Q: The target is a DUF3806 domain-containing protein from Sphingomonas: MTIGGLMDSLDIQAQADEFVAYHQDVADVALDYSAASIAHVDALLATLHQQRTDPADVGDLVVGVASYVGEVIRRTLGGVWIDNGDAAASGSIFNPGMRVGSASIRPVDQVCKCIRNGAEDSLSAWYAALAQGAGERAEPSA

The starting minibinder is: SRYRFIYRQLLRIARKLGDKEANELGKEAKKAWDKYVKDPSDDNEKELKEAMEKMFEKIAKLLGVSVEEFKGDFSEFMN

This is the structural model for those sequences.
């Protein structure tokens, strides 16, 4: 097994499930992998922003949130986790990329940005932009 | 803390590799972590760092890479 295989898509899904389990026990909030559930995660990140949290000090939470919201994107917008087997080019296996339509994103980067900058970089706004981009290649339904 | 991320990822990786010795080192790291959380003294911090270092060394050997290269993958969380 190479270093790149230490954080594959099954590992990401498991970390998202761990985040869900922990968060339900602590905050009594249902995280069901729906687009609407992103607002609950935004509320958590807003608290961290108000506390001026350095994302590097809460790596478990950063990776957990990123895994969760990445799974929301995968399930609701058809996103795909990019194989992290070439992680040497990225510099960290804990920051896997995704492809969503023609966009390439890194959920960990977006979570860190939200914690540092607050509501103007919220995950809800980011998701809405991704959802709009995924729909702009309008396929004729008729 | 940054130690929590490192500790938990080392335990997860040891479980993923399925190596008996790495998982035994993981148990020792858990004991050190529990002590550190309860009392974050310099002595308990040192004990935790030593336990995690043993895991870094064992896992790096299993992967056929240097300890420094393996630690590099944690660079965002190692400050």
């Amino acid at each position: 097994m190479t270093i790149g295989g230490l954080m594959d898509s099954l590992d990401i899904q498991a970390q998202a499930d761990e985040f869900v389990a922990y968060h339900q026990d602590v905050a009594d909030v249902a995280l069901d992998y729906s687009a609407a559930s992103i607002a609950h995660v935004d509320a958590l990140l807003a608290t961290l922003h108000q506390q001026r949290t350095d994302p590097a000090d809460v790596g478990d939470l950063v990776v957990g949130v990123a895994s969760y919201v990445g799974e929301v994107i995968r399930r609701t917008l058809g996103g795909v986790w990019i194989d992290n087997g070439d992680a040497a080019a990225s510099g960290s296996i804990f920051n896997p990329g995704m492809r969503v339509g023609s966009a390439s994103i890194r959920p960990v980067d977006q979570v860190c940005k939200c914690i540092r900058n607050g509501a103007e970089d919220s995950l809800s706004a980011w998701y809405a932009a991704l959802a709009q981009g995924a729909g702009e290649r309008a396929e004729p339904s008729a | 803390s940054r130690y929590r991320f490192i500790y938990r990822q080392l335990l997860r990786i040891a479980r993923k590799l399925g190596d008996k010795e790495a998982n035994e080192l993981g148990k020792e790291a858990k004991k050190a972590w529990d002590k550190y959380v309860k009392d974050p003294s310099d002595d308990n911090e040192k004990e935790l760092k030593e336990a995690m270092e043993k895991m870094f060394e064992k896992i790096a050997k299993l992967l056929g890479v240097s300890v420094e290269e393996f630690k590099g993958d944690f660079s965002e969380f190692m400050n």

A: All the structures and binding outcomes here are predictions from modeled complexes, with nothing measured.

Q: What does the binder variant Lys16Leu/Phe77Tyr do? Lys16, in the first helix, forms salt bridges with target Asp8 and Asp11 and rests against Met1 and Leu6. Phe77, in the fourth helix, lies on target Ala56 and Gly59.

A: It is predicted to weaken binding greatly, and no reliable complex emerges. Leucine cannot pair with the aspartates, which may explain it, though the tyrosine could also contribute. The starting design remains the parent.

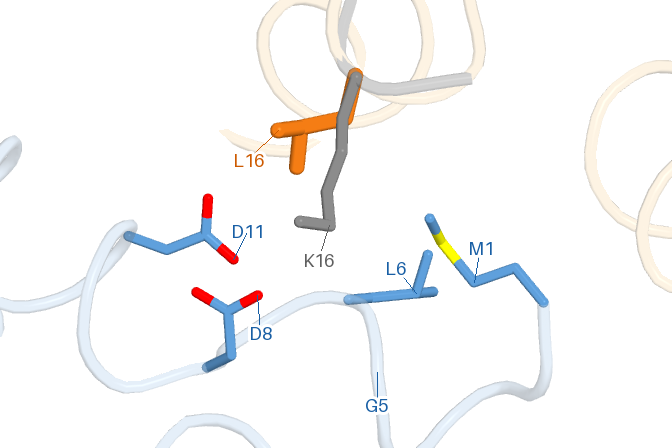
Lys16Leu laid onto the parent's pose near target Asp8 and Asp11, with the old side chain gray, the new one orange and target residues blue. Throughout, dashed lines are the polar contacts of just the one model drawn; a bond that most other predictions lack is treated as absent in the text.

Q: What about Arg2Val/Phe5Ala in the first helix? Arg2 pairs with target Asp54 and Asp57, while Phe5 sits against target Gly59, Asp60, Val63 and Phe94.

A: Predicted binding is far weaker, with no dependable pose. Removing a positive charge and an aromatic ring together probably costs both electrostatic attraction and buried surface.

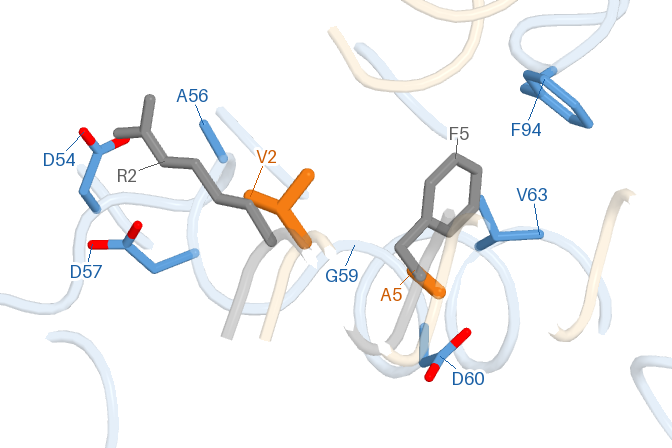
Arg2Val/Phe5Ala laid onto the parent's pose, with target Asp54, Asp57, Val63 and Phe94.

Q: Phe5His/Asp73Leu puts a different ring on that Val63 and Phe94 patch of the target. It also replaces Asp73, a fourth-helix residue touching target Ile93. How does it fare?

A: The pair is predicted to weaken binding sharply and gives no trustworthy placement. Histidine may be too polar for the patch, but its effect cannot be separated from the leucine's.

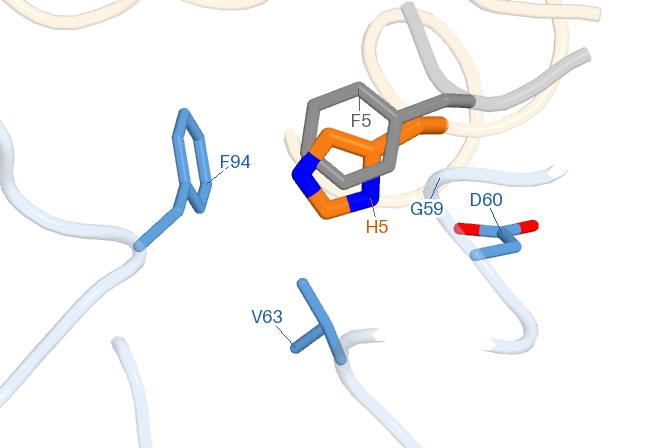
Phe5His beside target Gly59, Asp60, Val63 and Phe94.

Q: And Leu17Glu/Phe74Val? Binder Leu17 touches target Met1, and binder Phe74 meets target Phe94.

A: Again the prediction is much weaker binding, without a settled pose. Glutamate brings charge to a greasy contact, and valine may be too short to reach Phe94. Either could be responsible.

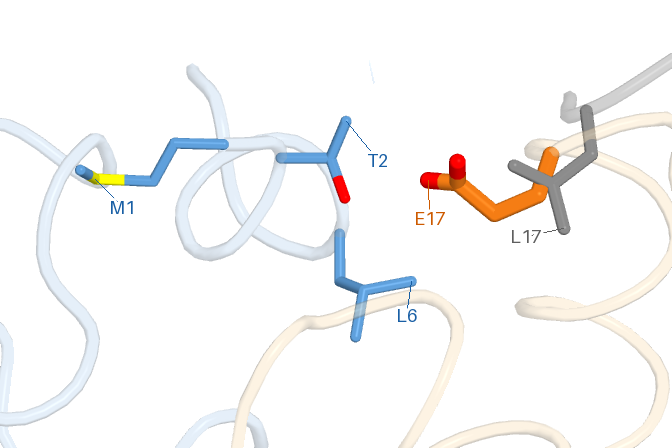
Leu17Glu near target Met1, Thr2 and Leu6.

Q: Lys16Arg keeps the positive charge facing target Asp8 and Asp11. What happens?

A: This single swap is predicted to weaken binding severely, leaving no credible complex. Charge alone seems insufficient here. Lysine's slim chain and compact tip may fit where arginine's broad, flat end does not.

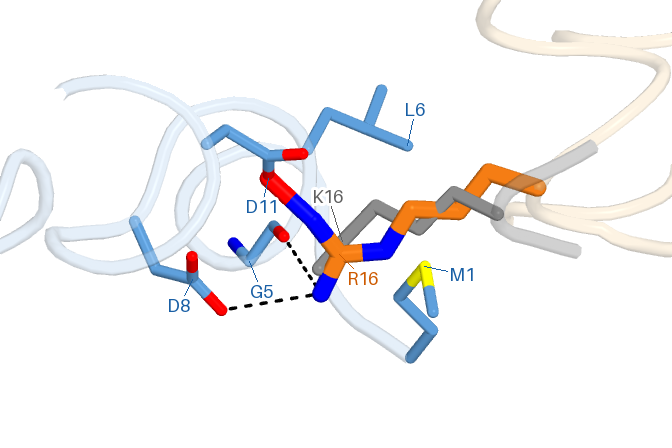
Lys16Arg with target Met1, Leu6, Asp8 and Asp11.

Q: How does Arg2Ala/Asp73Phe compare? The old residues contact the target's Asp54 and Asp57, and its Ile93, respectively.

A: Modeled binding falls steeply, and the binder finds no convincing position. Alanine cannot make Arg2's salt bridges, and phenylalanine might crowd the target near Ile93.

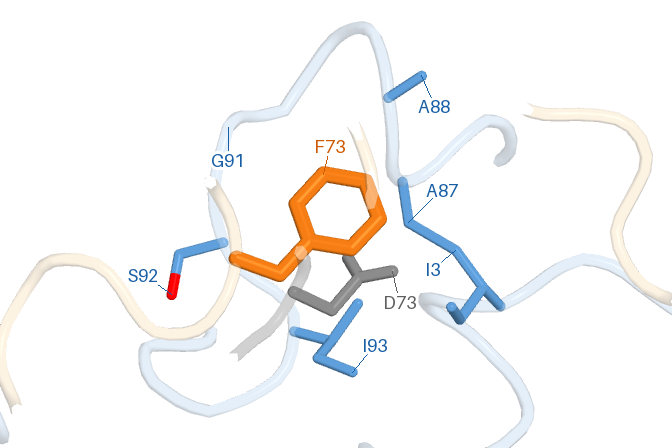
Asp73Phe near target Ile3, Ala88, Ser92 and Ile93.

Q: What about Ser1Asn/Arg2Lys? Ser1 makes a backbone-to-backbone hydrogen bond with target Asp57, next to Arg2's two salt bridges.

A: Those swaps are predicted to weaken binding. Both new residues only graze Asp57, although binder Phe77 picks up target Val63. Lysine may lack the reach and multiple hydrogen-bond donors that let arginine hold two aspartates, but the asparagine is a suspect too.

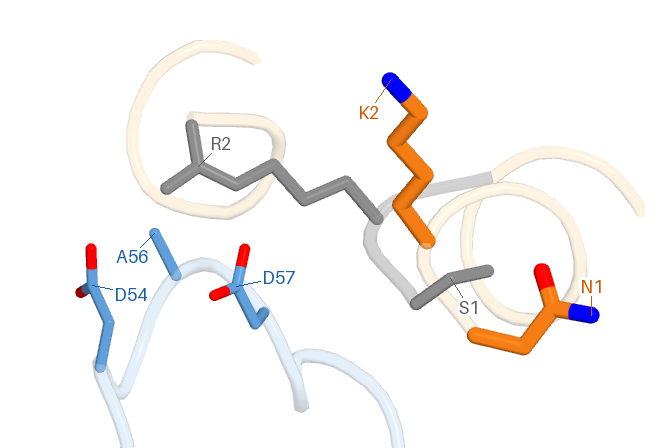
Ser1Asn/Arg2Lys beside target Asp54, Ala56 and Asp57.

Q: Met52, in the binder's third helix, has no consistent contact with the target. What does Met52Ile do?

A: Weaker binding is predicted. Isoleucine also stays off the target, and binder Arg12 gains a contact with target Met7, so the contacts do not explain the loss.

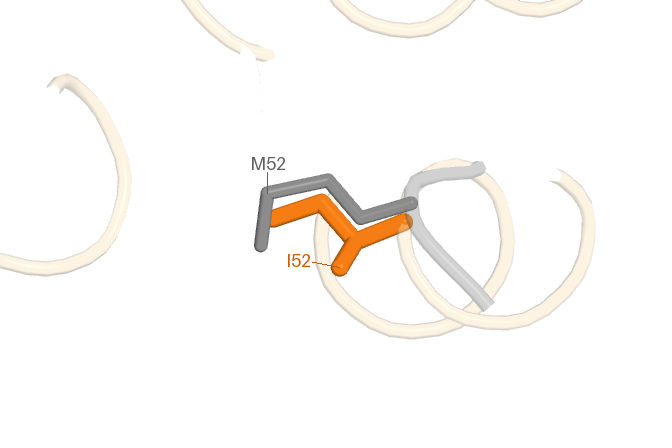
Met52Ile, with no target residue close enough to draw.

Q: Asp73Val/Glu76Met replaces two acids in the fourth helix. Asp73 touches target Ile93, and Glu76 just brushes target Ala56. What is the result?

A: The variant is predicted to strengthen binding and becomes the parent. Val73 nestles against target Ile3, Ile93 and Phe94, while Met76 lightly touches Ser92 and Val108. Binder Arg12 also reaches target Met7. Shedding two negative charges plausibly suits this largely hydrophobic patch on an acidic protein, though neither swap can be credited alone.

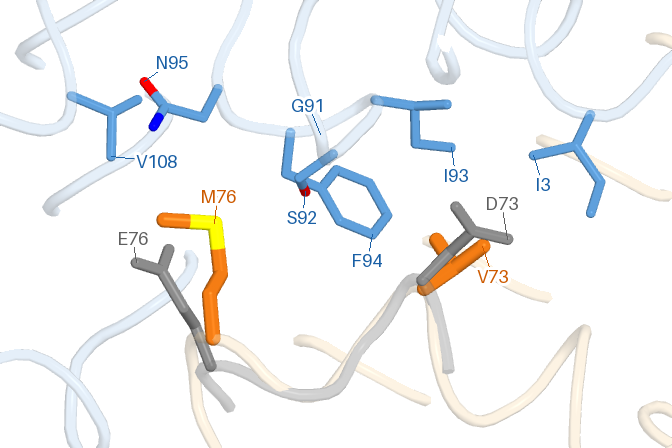
Asp73Val/Glu76Met with target Ile3, Ser92, Ile93, Phe94 and Val108.

Q: From that parent, what does Lys16Ile/Val73Met do? Lys16 holds target Asp8 and Asp11, and Val73 covers target Ile3, Ile93 and Phe94.

A: A large loss of binding is predicted. Ile16 lies against target Met1, Leu6, Ser9 and Leu10, without salt bridges. Met73 gains backbone hydrogen bonds to target Ser92 and Ile93 but leaves Phe94. Binder Gln9 and Arg12 lose their hydrogen bonds to target Gln15 and Leu6, suggesting a wider disturbance along the first helix.

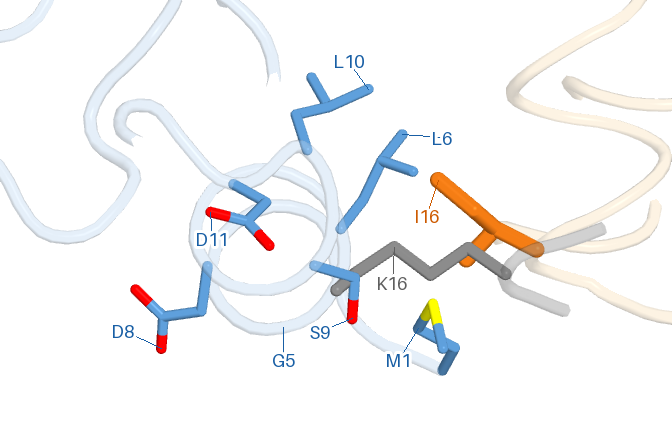
Lys16Ile among target Met1, Leu6, Asp8, Ser9, Leu10 and Asp11.

Q: And Arg4Ser/Phe77Trp? Arg4 forms a salt bridge with target Asp60, and Phe77 now rests on target Ala56, Gly59 and Phe94.

A: Predicted binding strengthens, making this the new parent. Ser4 hydrogen-bonds to Asp60, and Trp77 keeps the same three neighbors. Its larger ring may cover more of the shallow surface left by the small alanine and glycine, though the serine could share the credit. The gain comes despite binder Arg8 losing its salt bridge to target Glu18, and Arg12 its contact with target Met7.

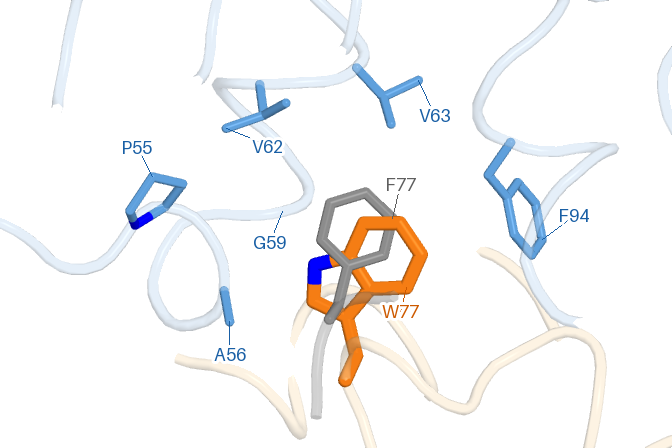
Phe77Trp over target Ala56, Gly59, Val63 and Phe94.

Q: Binder Ile13 leans on target Leu6. What about Ile13Met?

A: Binding is predicted to stay about the same, so the parent is kept. Met13 retains Leu6 and reaches target Phe94, and binder Leu17 also meets Leu6. Either hydrophobic side chain seems adequate, with the extra contacts bringing no clear benefit.

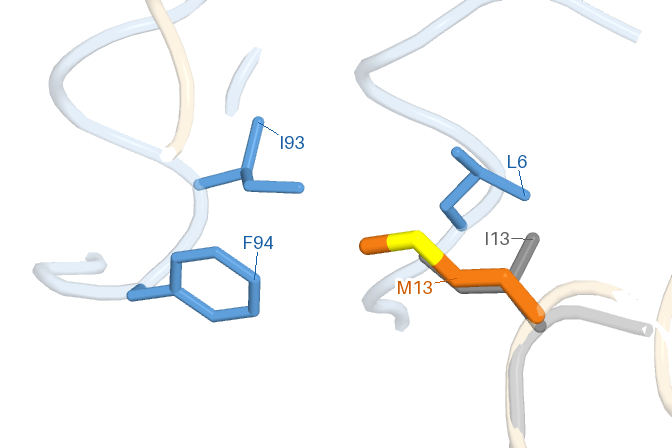
Ile13Met near target Leu6, Ile93 and Phe94.

Q: What happens with Arg12Leu/Lys16Val? Arg12 hydrogen-bonds to the backbone of target Leu6 and pairs with target Asp11, which Lys16 engages along with Asp8.

A: This is predicted to weaken binding drastically, and no reliable pose remains. Two hydrophobic replacements would leave those aspartates without partners from the binder, a likely cause.

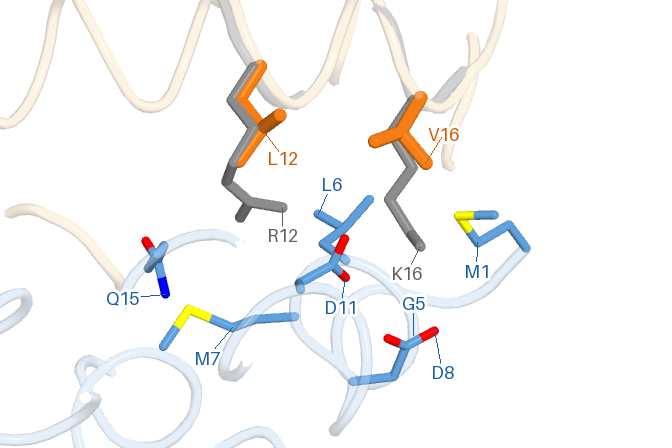
Arg12Leu/Lys16Val laid onto the parent's pose, with target Leu6, Asp8 and Asp11.

Q: In the parent, Met76 only skims target Ala56 and Cys112. How does Met76Ile fare?

A: The prediction is far weaker binding. Ile76 grazes target Ser92, and binder Leu17 loses target Met1. Such small contact changes hardly account for the drop. Isoleucine branches close to the backbone and may sit less comfortably in this helix than methionine.

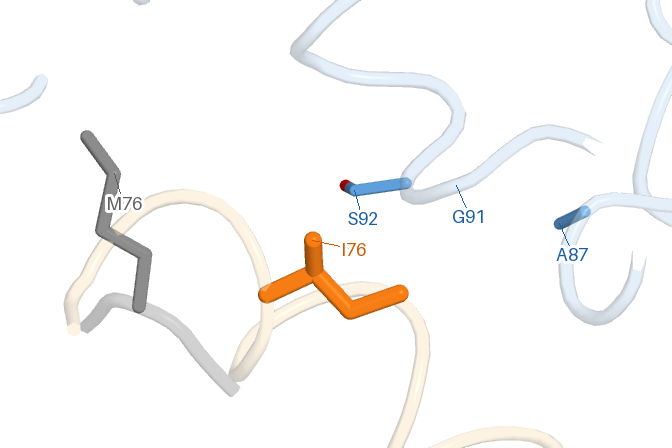
Met76Ile near target Ala87, Gly91 and Ser92, with the parent laid onto the variant's pose.

Q: What about Phe5Leu/Phe70Tyr? Phe5 contacts target Gly59, Asp60, Val63 and Phe94, while Phe70, in the fourth helix, barely reaches target Leu6.

A: Together they are predicted to weaken binding substantially. Tyr70 remains marginal, but Leu5 and binder Trp77 both lose target Phe94. New contacts from binder Ser75 and Met76 to target Gly91, Ser92 and Asn95 do not compensate. The aromatic cluster around Phe94 may need a ring at position 5, although that swap is not isolated.

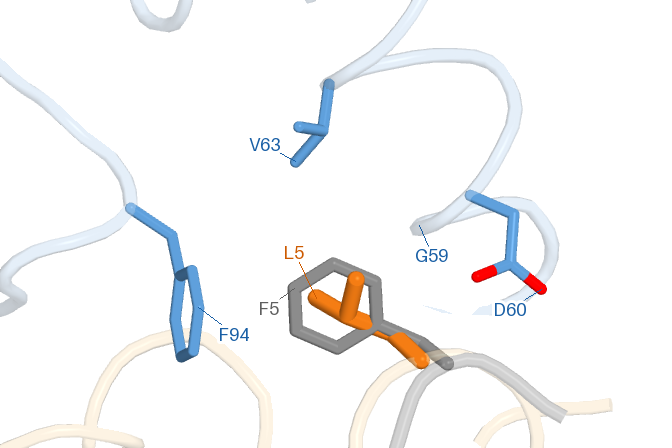
Phe5Leu with target Gly59, Asp60, Val63 and Phe94.

Q: And Arg2Lys/Glu69Trp? Arg2 bridges target Asp54 and Asp57, and Glu69, in the fourth helix, lies against target Ile3.

A: Binding is expected to weaken greatly. Trp69 touches target Ile3 and Leu6, but Lys2 again makes neither salt bridge. Binder Arg12 also loses its bonds to target Leu6 and Asp11. The bulky tryptophan may displace that end of the target, adding to the likely cost of losing Arg2.

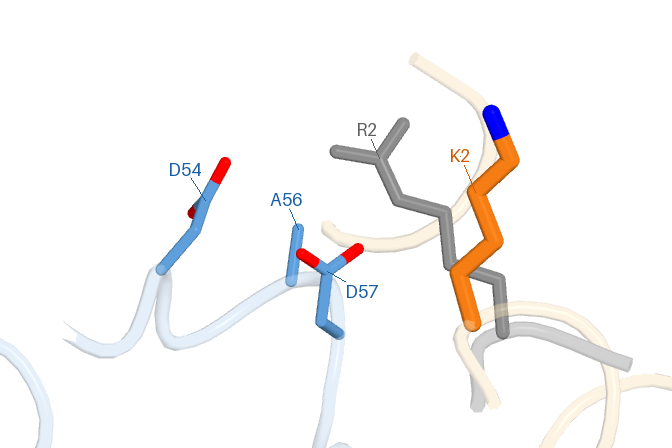
Arg2Lys beside target Asp54, Ala56 and Asp57.

Q: Val73's steady contact in the present parent is target Ile93. What does Val73Gln do?

A: It is predicted to strengthen binding and is carried forward as the parent. Gln73 fits against target Ile3, Ala88 and Ile93. Its side chain hydrogen-bonds to the backbones of Ala88 and Ile93, and its own backbone bonds to target Ser92. A neutral amide probably satisfies exposed backbone groups that valine cannot, while the carbon chain keeps the hydrophobic contact.

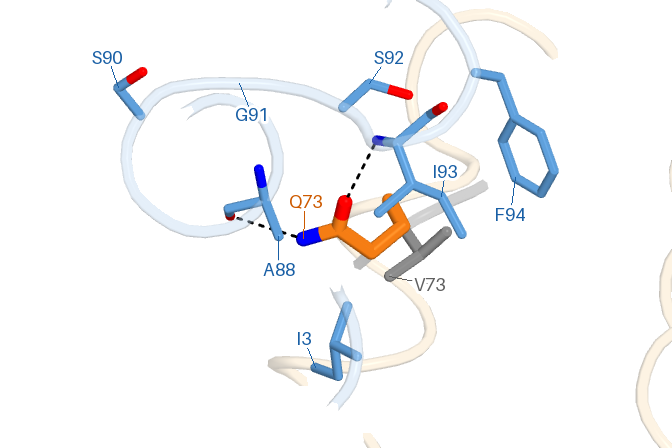
Val73Gln with target Ile3, Ala88, Ser92 and Ile93.

Q: What about Lys16Ile alone, replacing the residue that pairs with target Asp8 and Asp11?

A: The swap is predicted to weaken binding, and the parent stays. Ile16 contacts target Met1, Leu6, Ser9 and Leu10, but both salt bridges vanish. Binder Arg12 gives up target Leu6 and Asp11 for Leu10 and Glu18, and binder Gln9 loses target Gln15. Lysine appears to anchor a polar network that hydrophobic packing cannot replace.

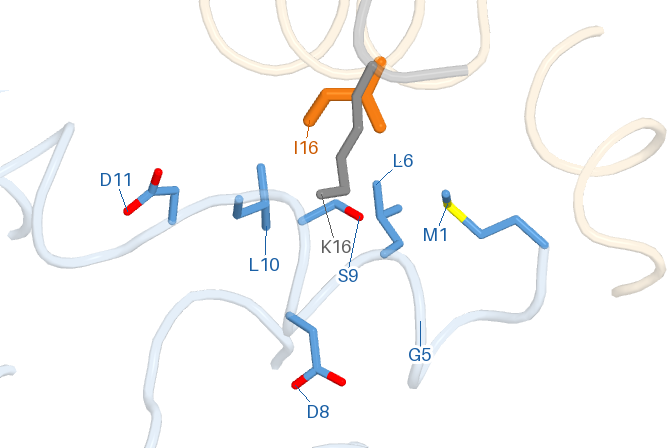
Lys16Ile near target Leu6, Asp8, Ser9, Leu10 and Asp11.

Q: Which design comes out best overall?

A: The one carrying Arg4Ser/Asp73Gln/Glu76Met/Phe77Trp, which is predicted to bind far more strongly than the start: SRYSFIYRQLLRIARKLGDKEANELGKEAKKAWDKYVKDPSDDNEKELKEAMEKMFEKIAKLLGVSVEEFKGQFSMWMN

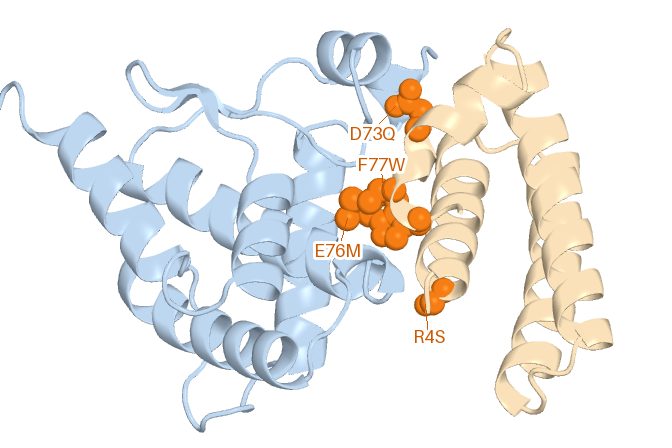
The whole final complex, with the target pale blue, the binder pale orange and the side chains that differ from the start as orange spheres.

Q: What does this target want from a binder?

A: The predictions favor specific positive side chains along the first helix: Arg2 for target Asp54 and Asp57, and Arg12 and Lys16 for target Asp11 and Asp8. Position 4 can meet target Asp60 with a small serine.

They also favor an aromatic cluster of binder Phe5, Phe74 and Trp77 around target Phe94, extending to Ala56, Gly59 and Val63. Hydrophobic residues at binder positions 13 and 17 cover target Leu6 and Met1. In the fourth helix, glutamine at 73 suits the backbone of target Ala88 and Ile93, and methionine is preferred to isoleucine at 76.

The modeled results argue against replacing Lys16, even with arginine, and against isoleucine at 52, away from the interface. Replacing Arg2, Phe5 or Arg12 also looks risky, as does shrinking Phe74 or adding charge at 17, though those swaps appear only in pairs.